# Nanobody replacements at the interface with TonB

The target was the energy transducer TonB from Thalassomonas.

Target sequence: MKPHVLTFLGLLVLTGCNTTPTGHTELPLTEAELLTEKWQQLKRVEPLYPLESAKADKDGCVTLAYVITPDNLVEDIQVLEASNRYFAREAKKALSRWNWSQLKKGTIANPVKTRTRFEFCIEKQGEKQCDITALVNNKTCNGADVVPVVGKKTVTRTYPGK

Starting nanobody, numbered sequentially rather than by an antibody scheme: QVQLVESGGGLVQAGGSLRLSCAASRRTFRIYAMAWFRQAPGKEREFVAKILVYIDKPTYGDSVKGRFTISRDKGKNTVYLQMDSLKPEDTAVYYCAAKVGPFLSTEPEDYDYWGQGTQVTVSS

Structure prediction before any mutation:
């Protein structure tokens, strides 16, 4: 007699009772879903560099989790990690503004939960150039699907070197 | 302007191997992805392979999966295409392409810079 058979007291026979999420099945995280070939028509425009962080010469990162539906809707966006709220704000805006609605429907048959990491680096007037390979090795945020984001100072006629 | 220069093309017998190289002649732009496309006479340009440079993530077209390997020289904007088990169907002009912003695409229209191409001919 195995102990797990006798543990059926209310654990397995509670149909309609929630021992796991019901009505909205919790989805396992599929790492790096957007790096697969089926998403090659998705155009992932970079987030804007947050002005608040650029003025402070701050680098940073964000990891967003979200659900993609068969109709190409992005739902349940969650900030898993963020260096600050300004980076999170811009990452969420960018994710929502990618060309999801222009993709053919049915790329996936069932909703998929995934995550995307954004790594932000600010360049300073030609003195510092951001190395995007080194940037994505930042250990503060997690996620294999990474978007490096490079911010630059605006160059105007009033600056030396026009 | 990024200029891409392919090399390593030539004539090879079926079953043989070639290694293509693509080097960026300028390093003023950040390259996020490099790719190989090919075009046989009378056909549309076909995706062969790409690599997301900053994470070394390769992707292959179905017709070359398992036979071709894309790689890069770390610290340089140079990409290689190792082509093994070549078939006469692999005969084409091979083009290198580069993307200077983040993206995930196998479509030629999404690449920003192109090389002039190198001929690969696989004889029976």
């Amino acid at each position: 007699m195995k102990p797990h058979v006798l543990t059926f007291l209310g654990l397995l026979v509670l149909t309609g009772c929630n021992t796991t999420p019901t009505g909205h099945t919790e989805l396992p995280l599929t790492e790096a879903e957007l790096l697969t070939e089926k998403w090659q028509q998705l155009k992932r425009v970079e987030p804007l560099y947050p002005l608040e962080s650029a003025k402070a010469d701050k680098d940073g990162c964000v990891t967003l989790a979200y659900v993609i539906t068969p109709d190409n809707l992005v739902e349940d966006i969650q900030v898993l990690e963020a260096s600050n709220r300004y980076f999170a704000r811009e990452a969420k805006k960018a994710l929502s503004r990618w060309n999801w609605s222009q993709l053919k429907k049915g790329t996936i048959a069932n909703p998929v939960k995934t995550r995307t990491r954004f790594e932000f680096c600010i360049e300073k007037q030609g003195e510092k150039q951001c190395d995007i390979t080194a940037l994505v090795n930042n250990k503060t945020c997690n996620g294999a699907d990474v978007v490096p984001v490079v911010g630059k100072k605006t160059v105007t006629r009033t600056y030396p070197g026009k | 302007q990024v200029q891409l220069v392919e090399s390593g093309g030539g004539l090879v017998q079926a079953g043989g191997s070639l290694r293509l190289s693509c080097a960026a002649s300028r390093r003023t732009f950040r390259i996020y992805a490099m790719a190989w496309f090919r075009q046989a006479p009378g056909k549309e340009r076909e995706f062969v392979a790409k690599i997301l440079v900053y994470i070394d993530k390769p992707t292959y077209g179905d017709s070359v999966k398992g036979r071709f390997t894309i790689s890069r020289d770390k610290g340089k904007n140079t990409v290689y295409l190792q082509m093994d088990s070549l078939k006469p169907e692999d005969t084409a002009v091979y083009y290198c392409a580069a993307k200077v912003g983040p993206f995930l695409s196998t479509e030629p229209e999404d690449y920003d810079y192109w090389g002039q191409g190198t001929q690969v001919t696989v004889s029976s």

All structures and outcomes below came from a prediction model, not from measurement, and real binding may differ.

## CDR2 and the hydrophobic patch

Round 1 combined L52S and Y54E in the nanobody's CDR2. L52 had grazed target L35, while Y54 had rested against target I132, V136, V146 and P148 and hydrogen-bonded to the V146 backbone. The pair was strongly disfavored by the calculation, and the complex could not be modelled reliably. A carboxylate probably suited this nonpolar patch poorly, although L52S may have contributed.

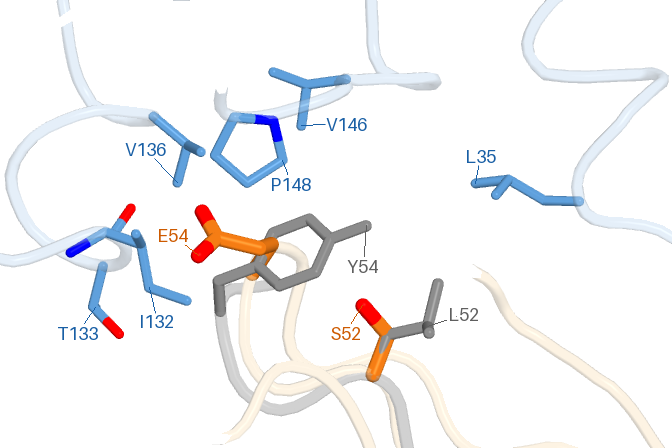
Y54E and L52S overlaid on the earlier pose near target L35, I132, V136, V146 and P148, with old side chains gray, new ones orange and target residues blue. Here and below, any dashes link polar atoms that lie close in one sampled model; the description keeps to bonds found in a majority of the models.

Round 2 paired Y54W, at the same patch, with S105Y in CDR3, where serine had hydrogen-bonded to the backbone of target Q40. Predicted affinity fell sharply. The binding geometry was again uncertain, and either larger side chain could have crowded the interface.

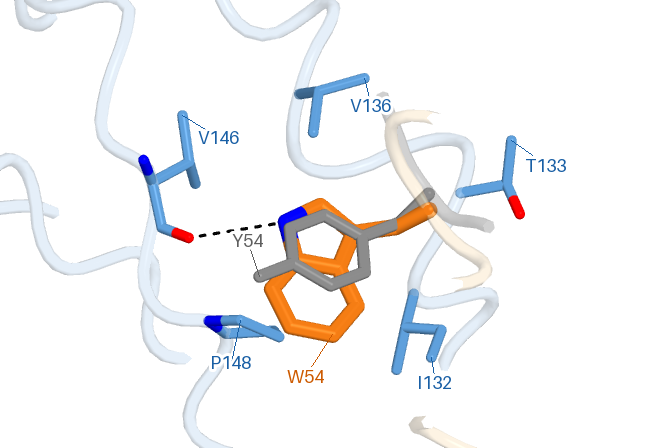
Y54W beside target I132, V136, V146 and P148.

## CDR3 and target residues 40–46

In round 3, S105R replaced that serine and D110A removed an aspartate that had formed a salt bridge with target K43. Together they were predicted to impair binding. R105 only brushed target Q40, L42 and K43, and A110 made no lasting contact, though nanobody F29 gained one with target D131. Losing a negative charge and adding a positive one near K43 was a plausible cause.

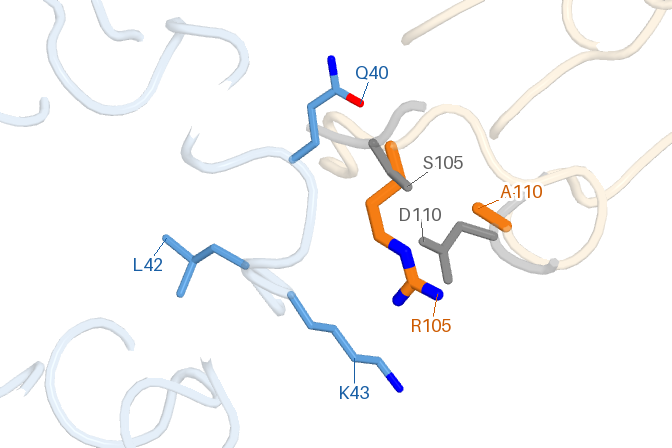
S105R and D110A with target Q40, L42 and K43.

Round 4 combined S105R with T106W, replacing neighbors that had both contacted target Q40. The variant was inferior by the score, and the starting nanobody remained the best design so far. With no dependable model of the complex, excess bulk near Q40 was only a tentative explanation.

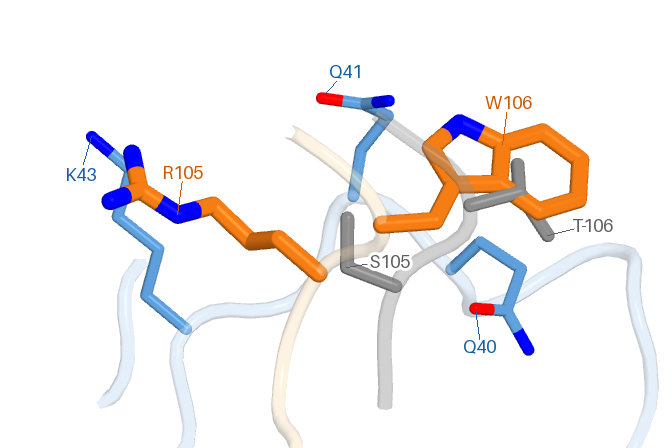
S105R and T106W near target Q40, Q41 and K43.

Round 5 introduced V53T in CDR2 and F103H in CDR3. V53 had lightly touched target T133, and F103 had lacked a consistent partner. The calculation favored the pair, and both were carried forward. H103 lay against target R44, T53 skimmed target I132 and T133, and nanobody F29 met target D131. The smaller, more polar histidine may have suited the charged surroundings of R44, but neither replacement was examined alone.

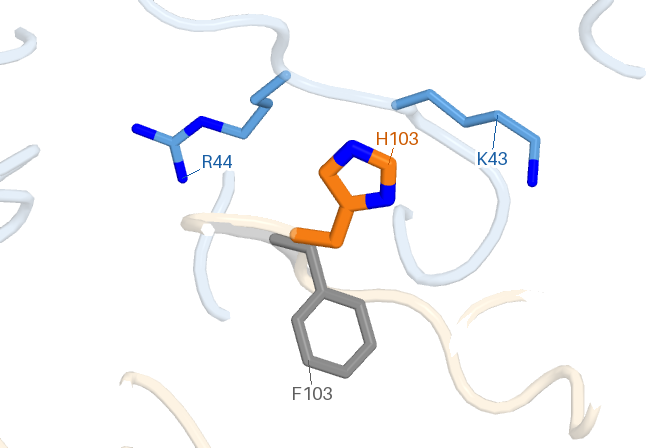
F103H next to target K43 and R44.

Round 6 made G101S and E107D in CDR3. G101 had made no regular contact, whereas E107 had leaned on target Q41 and hydrogen-bonded to it. Predicted affinity rose, and both replacements entered the best design so far. D107 formed a salt bridge with target K43, which nanobody H103 and S105 now also touched, and S101 came just within reach of target E46. The shorter acid may have placed its charge better for the lysine, though the serine could also have helped by stiffening the loop.

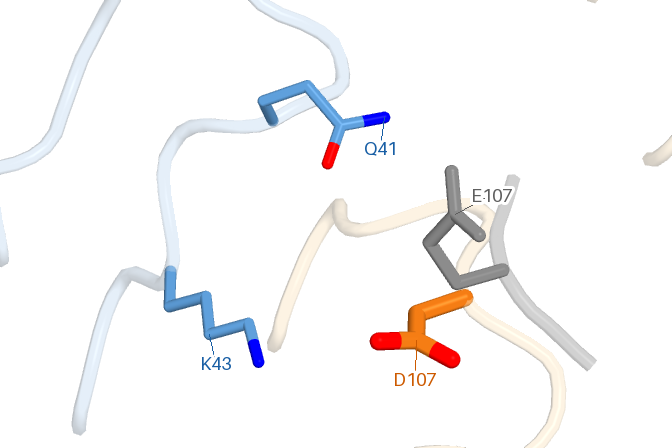
E107D with target Q41 and K43.

Round 7 tested T106L alone, at the threonine resting against target Q40. It was predicted to be damaging. Leucine kept the Q40 contact, so the contacts did not explain the decline. Unlike threonine, leucine does not branch at the β-carbon, which may have mattered for the loop's shape.

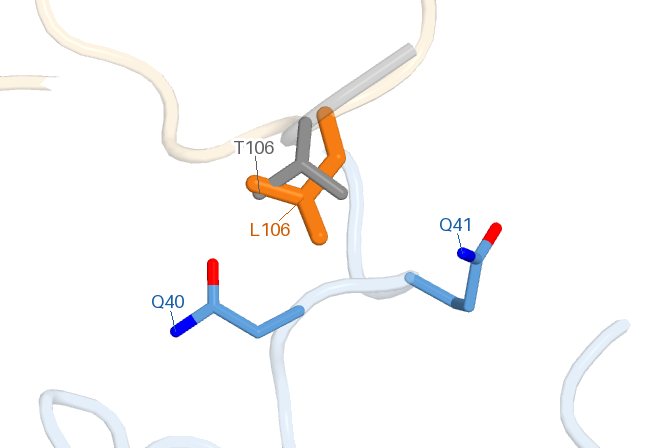
T106L beside target Q40 and Q41.

## The hydrophobic patch and target K43

Round 8 combined Y54R with D110G. Y54 had covered target I132, V136, V146 and P148, and D110 had paired with target K43. The variant was far inferior by the score and could not be placed on the target with confidence. Putting a charge on the nonpolar patch and removing a salt bridge could each have been costly.

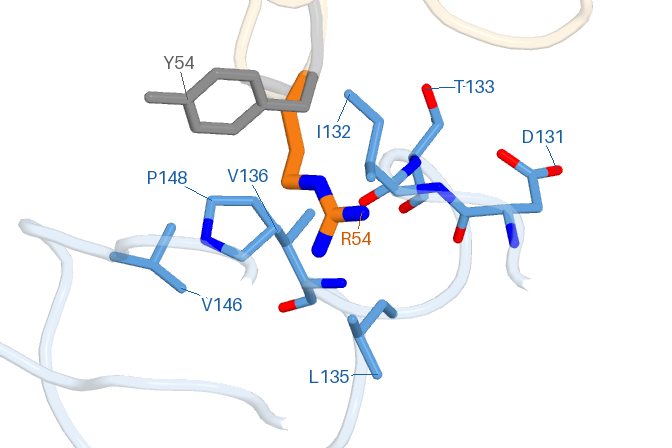
Y54R overlaid on the earlier pose near target I132, V136, V146 and P148.

In round 9, D110R alone reversed the charge of that partner of target K43. Predicted affinity fell. R110 still touched K43 but brought like charges together, and nanobody S105 lost its contact with the lysine. Repulsion in place of attraction was the likely reason.

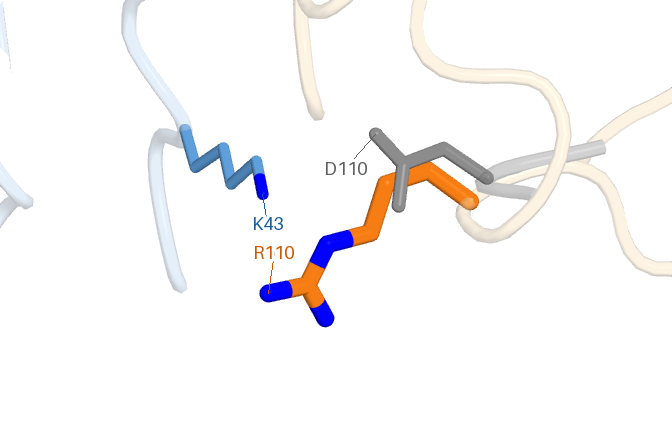
D110R next to target K43.

Round 10 paired Y32W in CDR1 with D110E. Y32 had lain against target I132 and P148 and hydrogen-bonded to the P148 backbone, while D110 had bridged to target K43. The calculation strongly disfavored the combination. E110 retained the salt bridge, and W32 kept both nonpolar contacts and reached target V150, but lacked the hydrogen bond. Nanobody Y54 regained its bond to the target V146 backbone, and nanobody L104 lost contact with target L35. The missing tyrosine hydroxyl was a possible cause, although the longer acid was not ruled out.

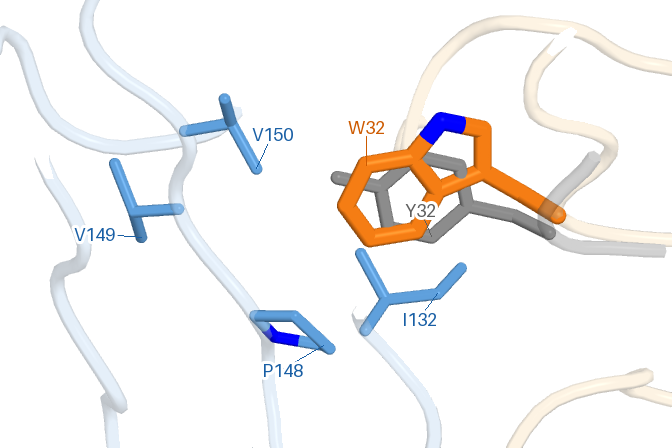
Y32W among target I132, P148 and V150.

## The CDR loops around target Q40, E46 and P148

Round 11 placed T106V at the contact with target Q40. It was predicted to be tolerated, with essentially no change, and was not retained. Valine preserved the contact, and the backbone of nanobody Y60 gained hydrogen bonds to target E37 and Q40. Nanobody Y32 lost its bond to target P148, and S105 its contact with target K43. Because valine resembles threonine in shape, the hydroxyl at position 106 appeared dispensable.

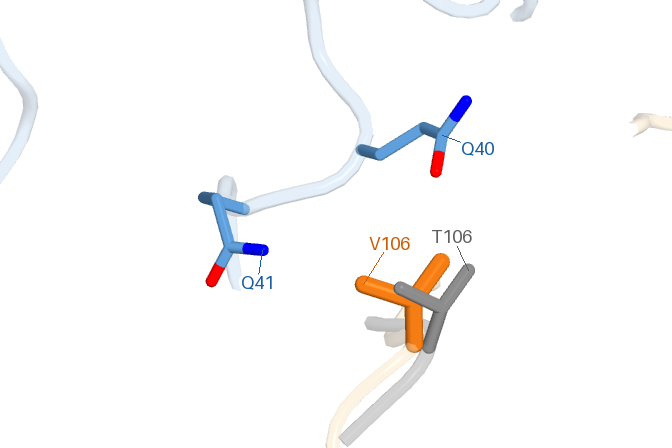
T106V with target Q40 and Q41.

Round 12 combined L52Y in CDR2 with P102A in CDR3. L52 had only just reached target L35, and P102 had sat against target E46 and V147. The pair was predicted to impair binding severely. Y52 made firmer contact with L35, and A102 stayed against E46, adding a hydrogen bond through its backbone, but lost V147. Nanobody I55 gained contact with target V146 and T106 bonded to target Q41, while S105 moved off target K43. Losing proline's rigidity and nonpolar contact may have outweighed these gains, or tyrosine may have been too large at position 52.

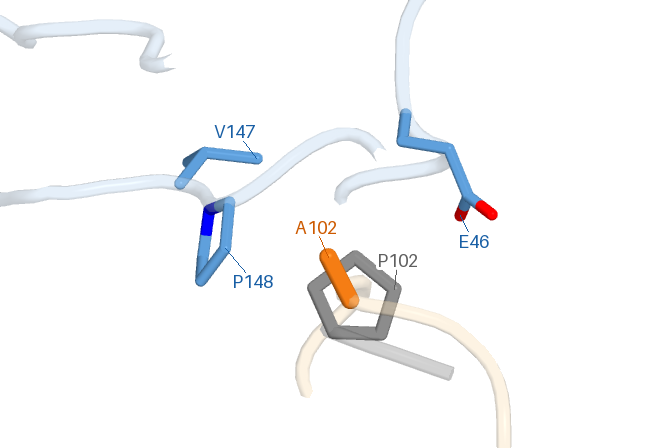
P102A near target E46, V147 and P148.

Round 13 examined Y32I alone, replacing the tyrosine that had touched target I132 and P148 and bonded to the P148 backbone. Predicted affinity fell steeply. Isoleucine kept both nonpolar contacts but could not supply the hydrogen bond. Nanobody Y54 again bonded to the target V146 backbone, and S105 lost contact with target K43. Taken with round 10, this suggested that the site needed tyrosine's particular combination of ring and hydroxyl.

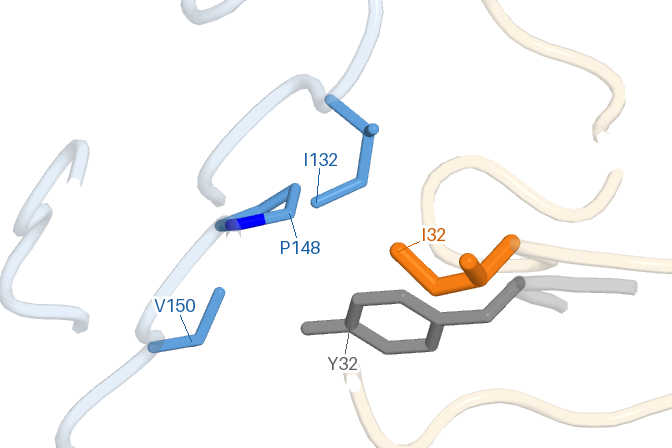
Y32I beside target I132, P148 and V150.

Round 14 introduced T106I, again opposite target Q40. The variant was about level by the score, so the best design so far kept threonine. I106 maintained the contact and added a hydrogen bond between its backbone and that of Q40. Threonine, valine and isoleucine all branch at the β-carbon, unlike leucine and tryptophan, so this branching may have supported the local backbone conformation.

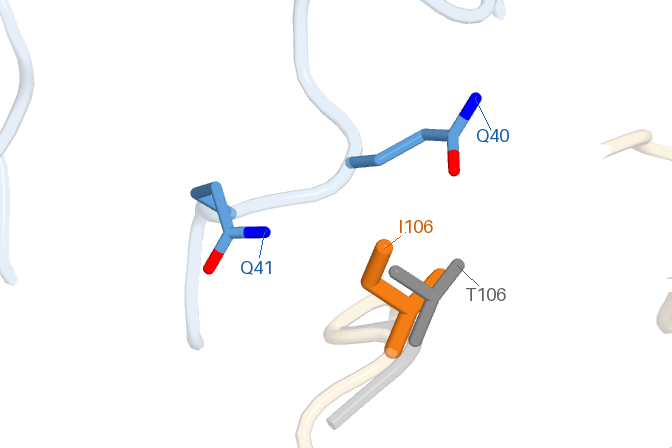
T106I against target Q40 and Q41.

## CDR1 and target D131

Round 15 made F29S in CDR1. Although F29 had met target D131 in some earlier models, it had no persistent contact in the best design so far. The replacement was predicted to be highly advantageous and was kept. S29 settled against D131 and formed a main-chain hydrogen bond with target I132. Nanobody Y32 exchanged its bond to target P148 for bonds to target R44 and the V146 backbone. Nanobody L52 gained firmer contact with target L35 as L104 lost it, and Y54 left target P148. Removing the bulky ring probably let CDR1 approach the target backbone more closely.

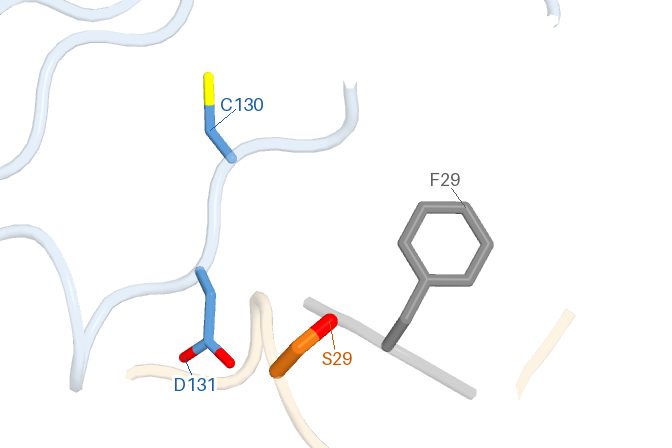
F29S near target C130 and D131.

## The overall interface

The best design overall carried F29S, V53T, G101S, F103H and E107D. It was far superior to the starting nanobody by the score, and its interface was predicted with confidence.

Final sequence: QVQLVESGGGLVQAGGSLRLSCAASRRTSRIYAMAWFRQAPGKEREFVAKILTYIDKPTYGDSVKGRFTISRDKGKNTVYLQMDSLKPEDTAVYYCAAKVSPHLSTDPEDYDYWGQGTQVTVSS

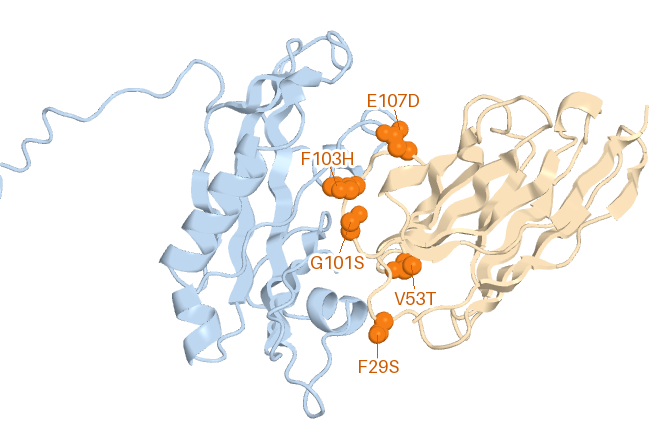
The final complex, with the target pale blue, the nanobody pale orange and the side chains that differ from the start as orange spheres.

On the target's hydrophobic patch of I132, V136, V146 and P148, the predictions favored tyrosines at nanobody positions 32 and 54, which combined nonpolar contact with hydrogen bonds to the target backbone. The evidence was more direct for Y32, since Y54 was only ever replaced alongside another residue. Nearby, they favored a small serine at position 29, where the nanobody's backbone paired with that of target I132. Nanobody R30 formed a salt bridge with target E123 but was never varied.

Along target residues 40–46, the predictions favored a CDR3 that bonded to the target backbone and surrounded K43 with acids, namely D107, E109 and D110. The preferred loop also held proline at 102, histidine at 103, serine at 105 and a β-branched residue at 106, although the first three were assessed only through paired replacements.

The clearest features to avoid, by the calculation, were a positive charge at nanobody position 110, an aliphatic side chain such as isoleucine at 32, phenylalanine at 29 and leucine at 106. Charged side chains at 54 and bulky ones at 105 also appeared only in disfavored variants.